Side-chain preferences of a nanobody modelled against a DUF835 domain

The target was a DUF835 domain-containing protein from the archaeal order Methanomassiliicoccales, and the sequence used may represent only one domain of it. The site comprised a helical face bearing charged and hydrophobic side chains, together with neighbouring loops.

Target sequence: MPGLTKIETRNEVSLEIGFGNGVPLIDRGRVYLVREKRMDKTIRLLQDFDYSGAATMCVSRTHPDLLRERLPGSEIEAIWLSERSGDNNISPDQLHKILHRIDHFLMRNKNSVVMLDGIEYLTLFNEFQKVQMFVEEVNDMIMTSGSILLMPVDPDALDTRSIARLSRYTEVI

Starting nanobody (VHH), 113 residues: DVQLVESGGGLVQPGGSLRLSCAASESTVGDYAMAWYRQGPGEQRELVAVILFTGGIAYADSVKGRFTISRDNAKNMVYLLMSNLRPEDTAVYYCNRNKKGPWGQGTQVTVSS

Predicted complex (target, then binder):
């Protein structure tokens, strides 16, 4: 066994995310609504999944350079929700383009992780029912790809009825 | 920035045990994945053990069953208990929070008869 540590192949670590410190078991094929004011818990979960080798996509109001600084050593595909032009920028009123990019990523990467930050930002540009239908479509894609969706949401940024509607098909953590 | 200081290394005979410690300058060891890496002479740095934010634990195959990672959030410490040590475990051991540097000085473990 020790002889393999002398070849140029790196040691590999295979991880499954489980229970710990009050964070529930996270299963594949599920959408999680992460209640937090900033992306601290979500970033920590993404770091955990990166140890398992999962491909990661981030759709966020946070600029991709800042996200990559918070996820050092991780290769992420980042979409910036912004009205500024750019190849990986998508205006928050173009839900169909966001959906297409997520679908494309999930088709290429089974058992992956997607972070969708900024649901409340999307509701500023779209009627809530359209945002709800968008999340339902992403949920379908998550279920079929065996992937995980993390949605950091500030519970004070959406009214109680909106949170309840999103919670119908998400796991709240 | 958090500072991580490794200690507890030394010279030990094959079959012996050591406990490495990693002291963090801030109360954050329970909030992030914490990992031990090692680098042997002329080798690249390799992951040895990790304790995840979620509490999951994983080990490199070469140390599984012999090493135990743990943490103490109250003391802001991460530990690596190394048992049944072998000469190939000889390395500088580093504690790290984010999979990347900056790396500390590490703590030397030498296993020789």
């Amino acid at each position: 066994m020790p002889g393999l540590t002398k070849i140029e192949t790196r040691n590999e670590v295979s991880l499954e995310i489980g229970f710990g410190n009050g964070v529930p078991l996270i299963d594949r094929g599920r959408v999680y609504l992460v209640r937090e004011k900033r992306m601290d818990k979500t970033i920590r979960l993404l770091q955990d999944f990166d140890y398992s080798g999962a491909a990661t996509m981030c759709v966020s109001r946070t600029h991709p350079d800042l996200l990559r600084e918070r996820l050092p050593g991780s290769e992420i595909e980042a979409i910036w929700l912004s009205e500024r032009s750019g190849d990986n920028n998508i205006s928050p009123d173009q839900l169909h383009k966001i959906l297409h990019r997520i679908d494309h990523f999930l088709m290429r990467n089974k058992n992956s992780v997607v972070m969708l930050d900024g649901i409340e930002y999307l509701t500023l540009f779209n009627e809530f029912q359209k945002v709800q239908m968008f999340v339902e479509e992403v949920n379908d894609m998550i279920m079929t790809s065996g992937s995980i969706l993390l949605m950091p949401v500030d519970p004070d940024a959406l009214d109680t009825r909106s949170i309840a509607r999103l919670s119908r098909y998400t796991e709240v953590i | 920035d958090v500072q991580l200081v490794e200690s507890g290394g030394g010279l030990v005979q094959p079959g012996g045990s050591l406990r490495l410690s990693c002291a963090a300058s801030e109360s954050t060891v329970g909030d992030y994945a914490m990992a031990w890496y090692r680098q042997g002479p002329g080798e690249q740095r390799e992951l040895v053990a990790v304790i995840l934010f979620t509490g999951g634990i994983a080990y490199a195959d070469s140390v599984k069953g012999r090493f135990t990672i743990s943490r103490d959030n109250a003391k802001n410490m991460v530990y690596l208990l190394m048992s049944n040590l072998r000469p190939e475990d000889t390395a500088v051991y580093y504690c790290n929070r984010n999979k990347k540097g900056p790396w500390g000085q590490g703590t030397q473990v030498t296993v020789s008869s």

All structures and changes in binding were computed, and none was measured in the laboratory. Residues are numbered sequentially along each chain, without an antibody numbering scheme. Every mutation was made in the binder, and each design was compared with the parent sequence, the best obtained up to that point.

In the starting model, Asp31 of the binder's first complementarity-determining region (CDR1) formed a salt bridge with target Arg44. In CDR2, Phe53 lay against target Lys41, Arg44 and Leu45, while Thr54 hydrogen-bonded to target Asp48. Several binder residues, including Lys99 of CDR3, surrounded target Tyr51.

The G55V variant showed poorer predicted binding. Gly55 of CDR2 had only grazed target Gly20, and with valine no reliable complex was obtained. The loop may have needed the small size or backbone freedom of glycine.

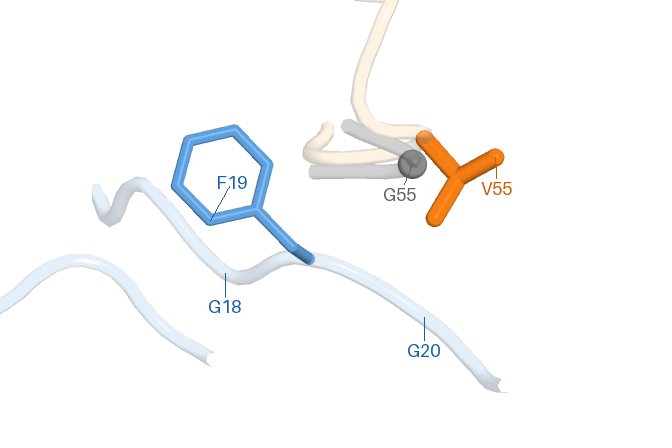
G55V beside target Gly18, Phe19 and Gly20, with the old side chain in gray, the new one in orange and target residues in blue. Each close-up shows one of several predicted models, with close polar atoms joined by dashes; the text counts only contacts that most of the models share.

For the A33P variant, the predicted strength of binding grew. Ala33 of CDR1 had rested on target Tyr51; proline kept this contact and added target Gln47 as the binder shifted, also bringing its Asn98 against Gln47. The ring plausibly covered more of the helix while stiffening the loop. A33P entered the parent sequence.

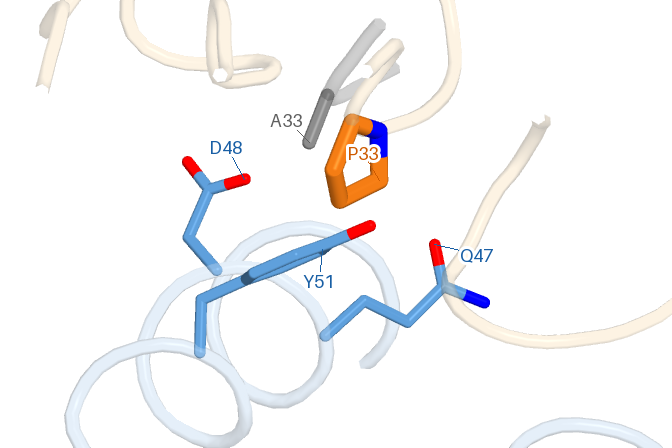
A33P with target Gln47, Asp48 and Tyr51.

The computed effect of A58V was unfavorable. Ala58 of CDR2 had packed against target Leu15, whereas valine met target Thr9 in a displaced pose. A branched side chain may have been too bulky for the original arrangement.

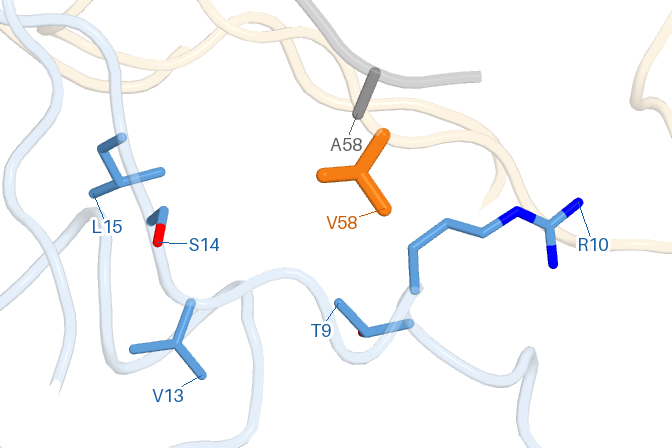
A58V with target Thr9, Val13 and Leu15.

The T54L variant was expected to bind less avidly than the parent sequence. Leucine retained the backbone hydrogen bond to target Asp48 but lost the one made by the threonine hydroxyl. Although it reached target Ile17, Phe19 and Leu45, the longer side chain may have fitted poorly, and binder Asn98 lost contact with target Gln47.

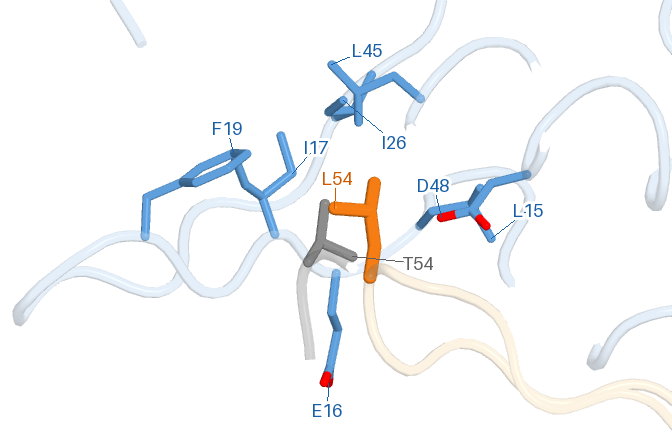
T54L with target Ile17, Phe19, Leu45 and Asp48.

The design combining G56P and N98R showed far poorer predicted binding. Previously, Gly56 of CDR2 had brushed target Glu16 and Asn98 of CDR3 had lain against target Gln47; the variant could not be placed with confidence. Either a backbone constrained by proline or the bulk of arginine could have been responsible.

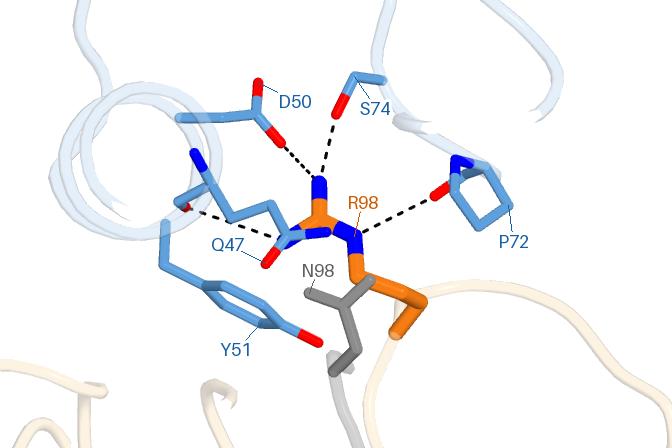
N98R with target Gln47, Asp50 and Tyr51.

With N98S, modelled binding weakened. Serine gave up the packing of asparagine against target Gln47 and only skimmed target Tyr51, Pro72 and Gly73. The lost contact may have mattered in this parent, with little gained in its place.

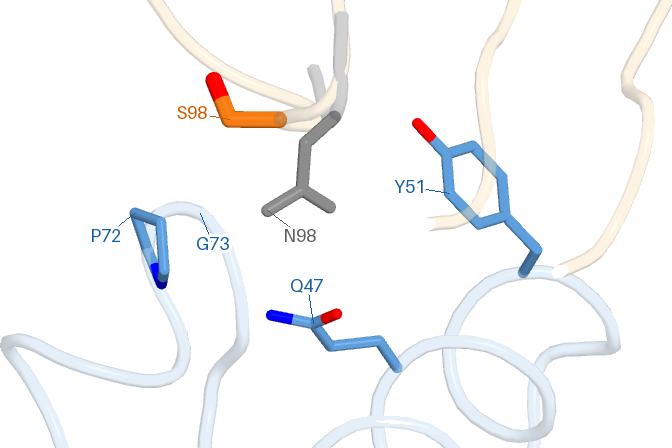
N98S with target Gln47, Tyr51, Pro72 and Gly73.

F53E was predicted to be strongly unfavorable. Phe53 had covered target Arg44 and bonded through its backbone to target Asp48, but glutamate yielded no dependable pose. Despite the basic residues nearby, the position probably suited a nonpolar ring better than a carboxylate close to Asp48.

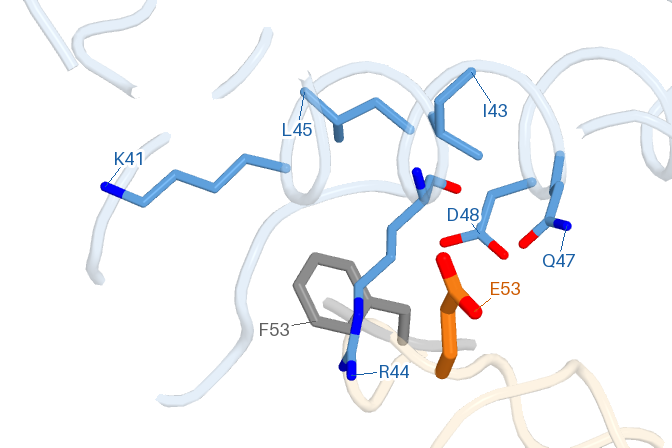
F53E with target Lys41, Arg44, Leu45 and Asp48.

The G56Y variant was expected to bind more avidly than its parent. Where glycine had scarcely reached target Glu16, tyrosine packed against target Ile17, presumably burying additional hydrophobic surface. The binder moved, its framework Tyr37 gaining a hydrogen bond to target Tyr51 and its Lys99 losing a salt bridge to target Asp50. G56Y was carried forward.

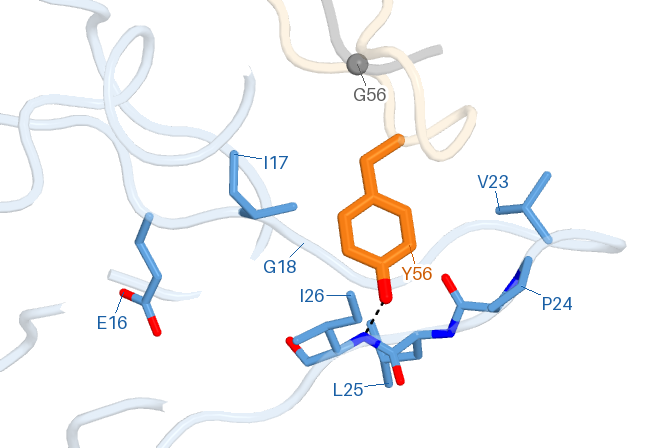
G56Y with target Glu16, Ile17 and Gly18.

Pairing G55Y with Y56G gave much poorer predicted binding and no reliable complex. The design removed the ring from target Ile17 and moved it to a position that had made no steady contact. The two effects could not be separated, although the result agreed with both the benefit of Tyr56 and the earlier cost of replacing Gly55.

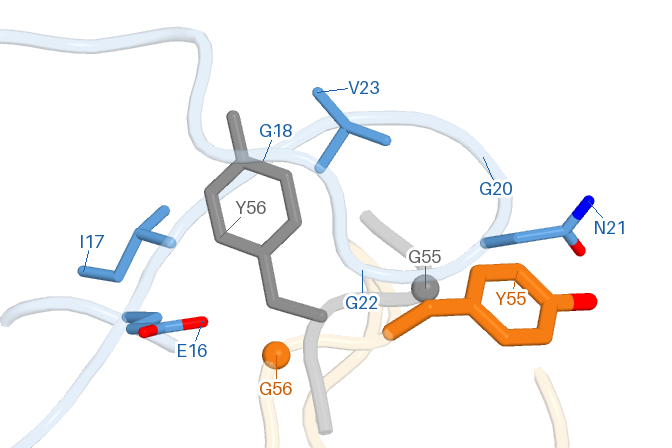
G55Y and Y56G with target Ile17, Gly18 and Gly20.

For T54V, the computed strength of binding persisted at about the parent's level, and threonine was retained. In a shifted pose, valine kept the backbone hydrogen bond to target Asp48 but lacked the side-chain one. Since leucine had fared worse, a compact, β-branched shape seemed more important here than the hydroxyl.

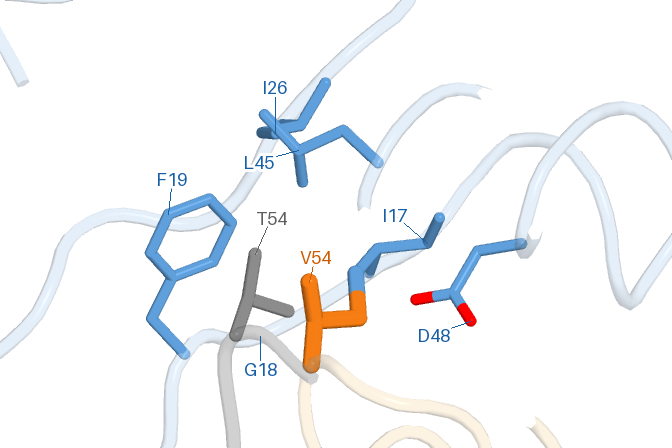
T54V with target Ile17, Phe19, Leu45 and Asp48.

The predicted effect of L52T was highly unfavorable. Leu52 of CDR2 had packed among target Ile17, Asp48 and Tyr51, and its replacement left the pose uncertain. The shorter, more polar threonine probably could not fill this space.

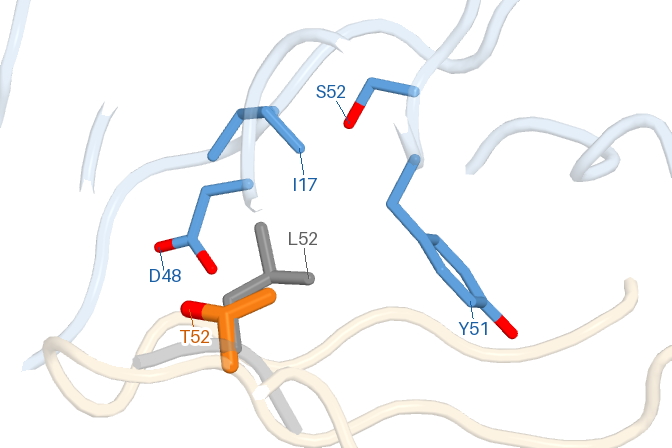
L52T, laid onto the earlier design's pose, with target Ile17, Asp48 and Tyr51.

The CDR3 design containing N98G and K100Y was predicted to bind more tightly than the parent sequence. Lys100 had hydrogen-bonded to the backbone of target Pro72; tyrosine instead bonded to target Asp50 and lay against Asp50, Gly73 and Ser74. Position 98 made only marginal contact before and after. As the pose changed, framework Gln44 and Arg45 engaged target Ile7, Glu8 and Arg10. The broader interface may have explained the gain, which could not be assigned to either mutation alone. Both were kept.

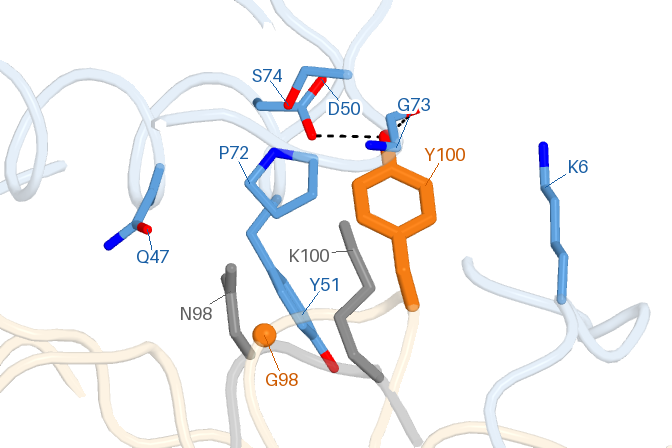
N98G and K100Y with target Asp50, Tyr51, Gly73 and Ser74.

The Y100D variant showed weaker modelled binding. Aspartate bonded to the backbone of target Gly73 but lost the ring's packing and its hydrogen bond to target Asp50, and framework bonds to target Glu8 and Arg10 disappeared. This suggested that a polar aromatic suited the neighbourhood of Asp50 better than a second negative charge.

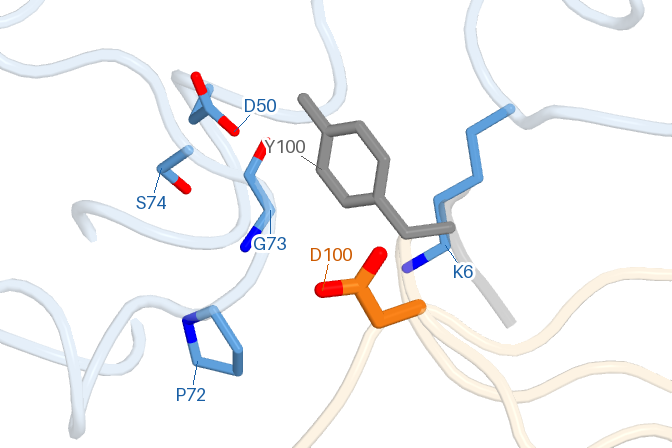
Y100D with target Asp50, Gly73 and Ser74.

With K99R, predicted binding declined. Like lysine, arginine packed against target Tyr51 and hydrogen-bonded to the backbone of target Asp50. Binder Thr54 lost contact with target Phe19, but the local contacts did not explain the result.

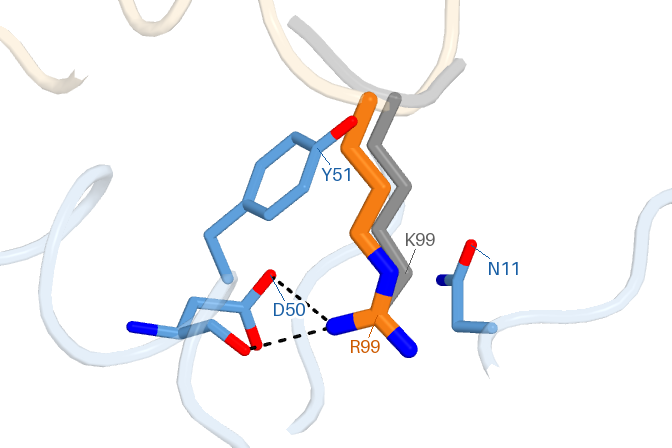
K99R with target Asn11, Asp50 and Tyr51.

Together, F53A and A58N were computed to be unfavorable. Ala53 kept its contacts with target Arg44 and Asp48 but no longer reached target Lys41 or Leu45. Asn58 made no stable contact, where alanine had lightly touched target Val13 and Leu15. Loss of the ring was a plausible cause, though neither mutation was tested alone.

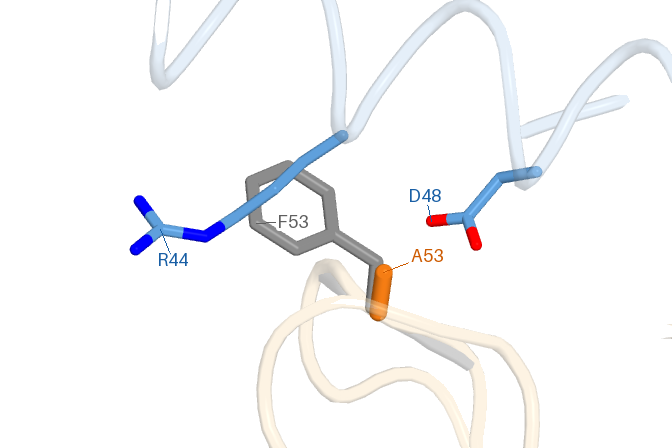
F53A with target Arg44 and Asp48, the old binder being laid onto the new pose.

The Y59K variant was expected to bind about as well as its parent and was not adopted. This CDR2 position was peripheral, exchanging a glancing contact with target Val13 for one with target Glu16. Framework hydrogen bonds to target Glu8 and Arg10 were lost without evident cost.

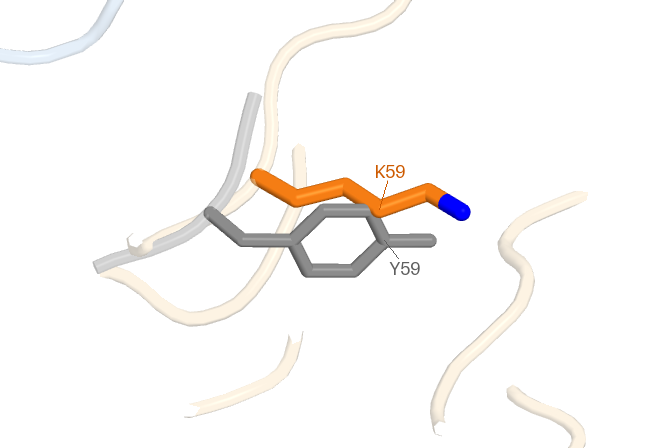
Y59K, with no target residue close enough to be drawn.

F53D showed far poorer predicted binding. The phenylalanine had spanned target Lys41, Arg44 and Leu45, whereas aspartate produced no trustworthy complex. As with glutamate, lost packing and repulsion from target Asp48 were likely explanations.

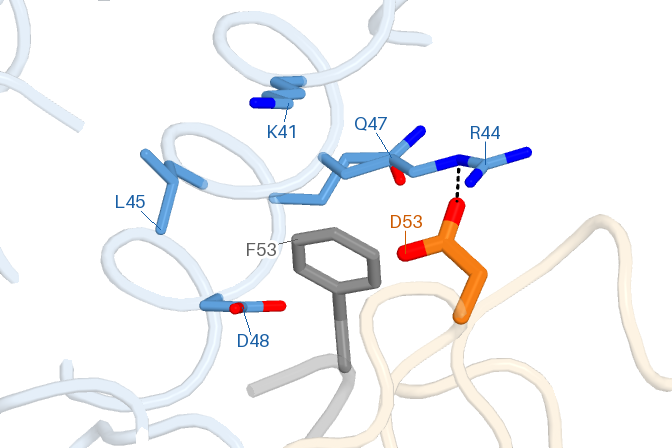
F53D with target Lys41, Arg44, Leu45 and Asp48.

For D31R combined with F53A, the modelled strength of binding fell sharply. Asp31 had formed a salt bridge with target Arg44 and a backbone hydrogen bond to target Gln47; arginine merely brushed Gln47. Ala53 again lost target Lys41 and Leu45. The drop exceeded that of the other F53A design, consistent with an added penalty for reversing the charge near Arg44, although D31R was not isolated.

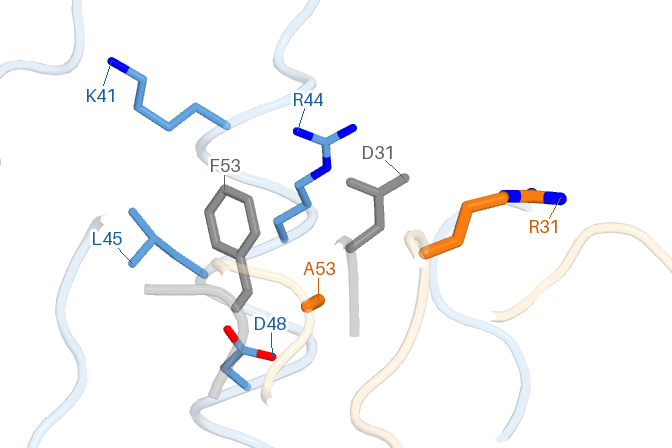
D31R and F53A with target Lys41, Arg44, Leu45 and Asp48.

The best design overall carried A33P, G56Y, N98G and K100Y. Its interface was modelled with confidence, and its predicted binding was far better than that of the starting nanobody.

Final sequence: DVQLVESGGGLVQPGGSLRLSCAASESTVGDYPMAWYRQGPGEQRELVAVILFTGYIAYADSVKGRFTISRDNAKNMVYLLMSNLRPEDTAVYYCNRGKYGPWGQGTQVTVSS

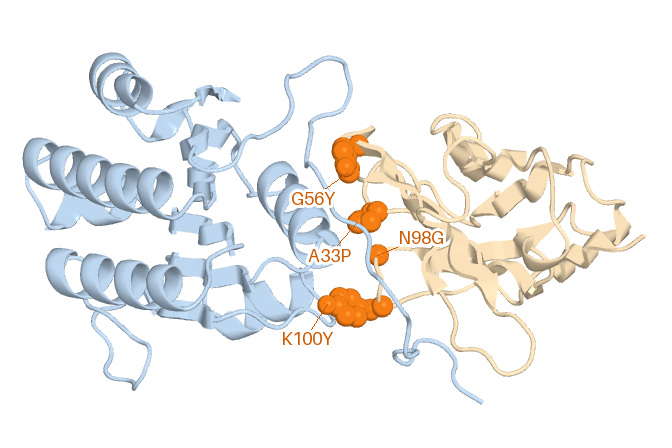
The final complex, with the target in pale blue, the binder in pale orange and side chains that differ from the start as orange spheres.

Overall, the predictions favored a binder that covered the target helix with nonpolar side chains and added polar contacts at its margins. Target Tyr51 was enclosed by binder Pro33, Leu47, Val50, Leu52 and Lys99, and hydrogen-bonded to binder Tyr37. Around target Arg44 and Leu45, the models preferred an aromatic ring at binder position 53 and apparently an acid at 31. They also favored a compact, β-branched residue at 54 beside target Asp48, tyrosine at 56, which finally rested on target Leu15, and tyrosine at 100 against target Asp50, accompanied by Gly98. Framework residues extended the interface to target Ile7 through Arg10, while binder position 59 tolerated lysine.

The predictions argued against acidic residues at binder positions 53 and 100, threonine at 52, arginine at 99, and larger side chains at 54, 55 and 58. Added bulk was thus favored only at particular positions, where a ring could lie against the target surface.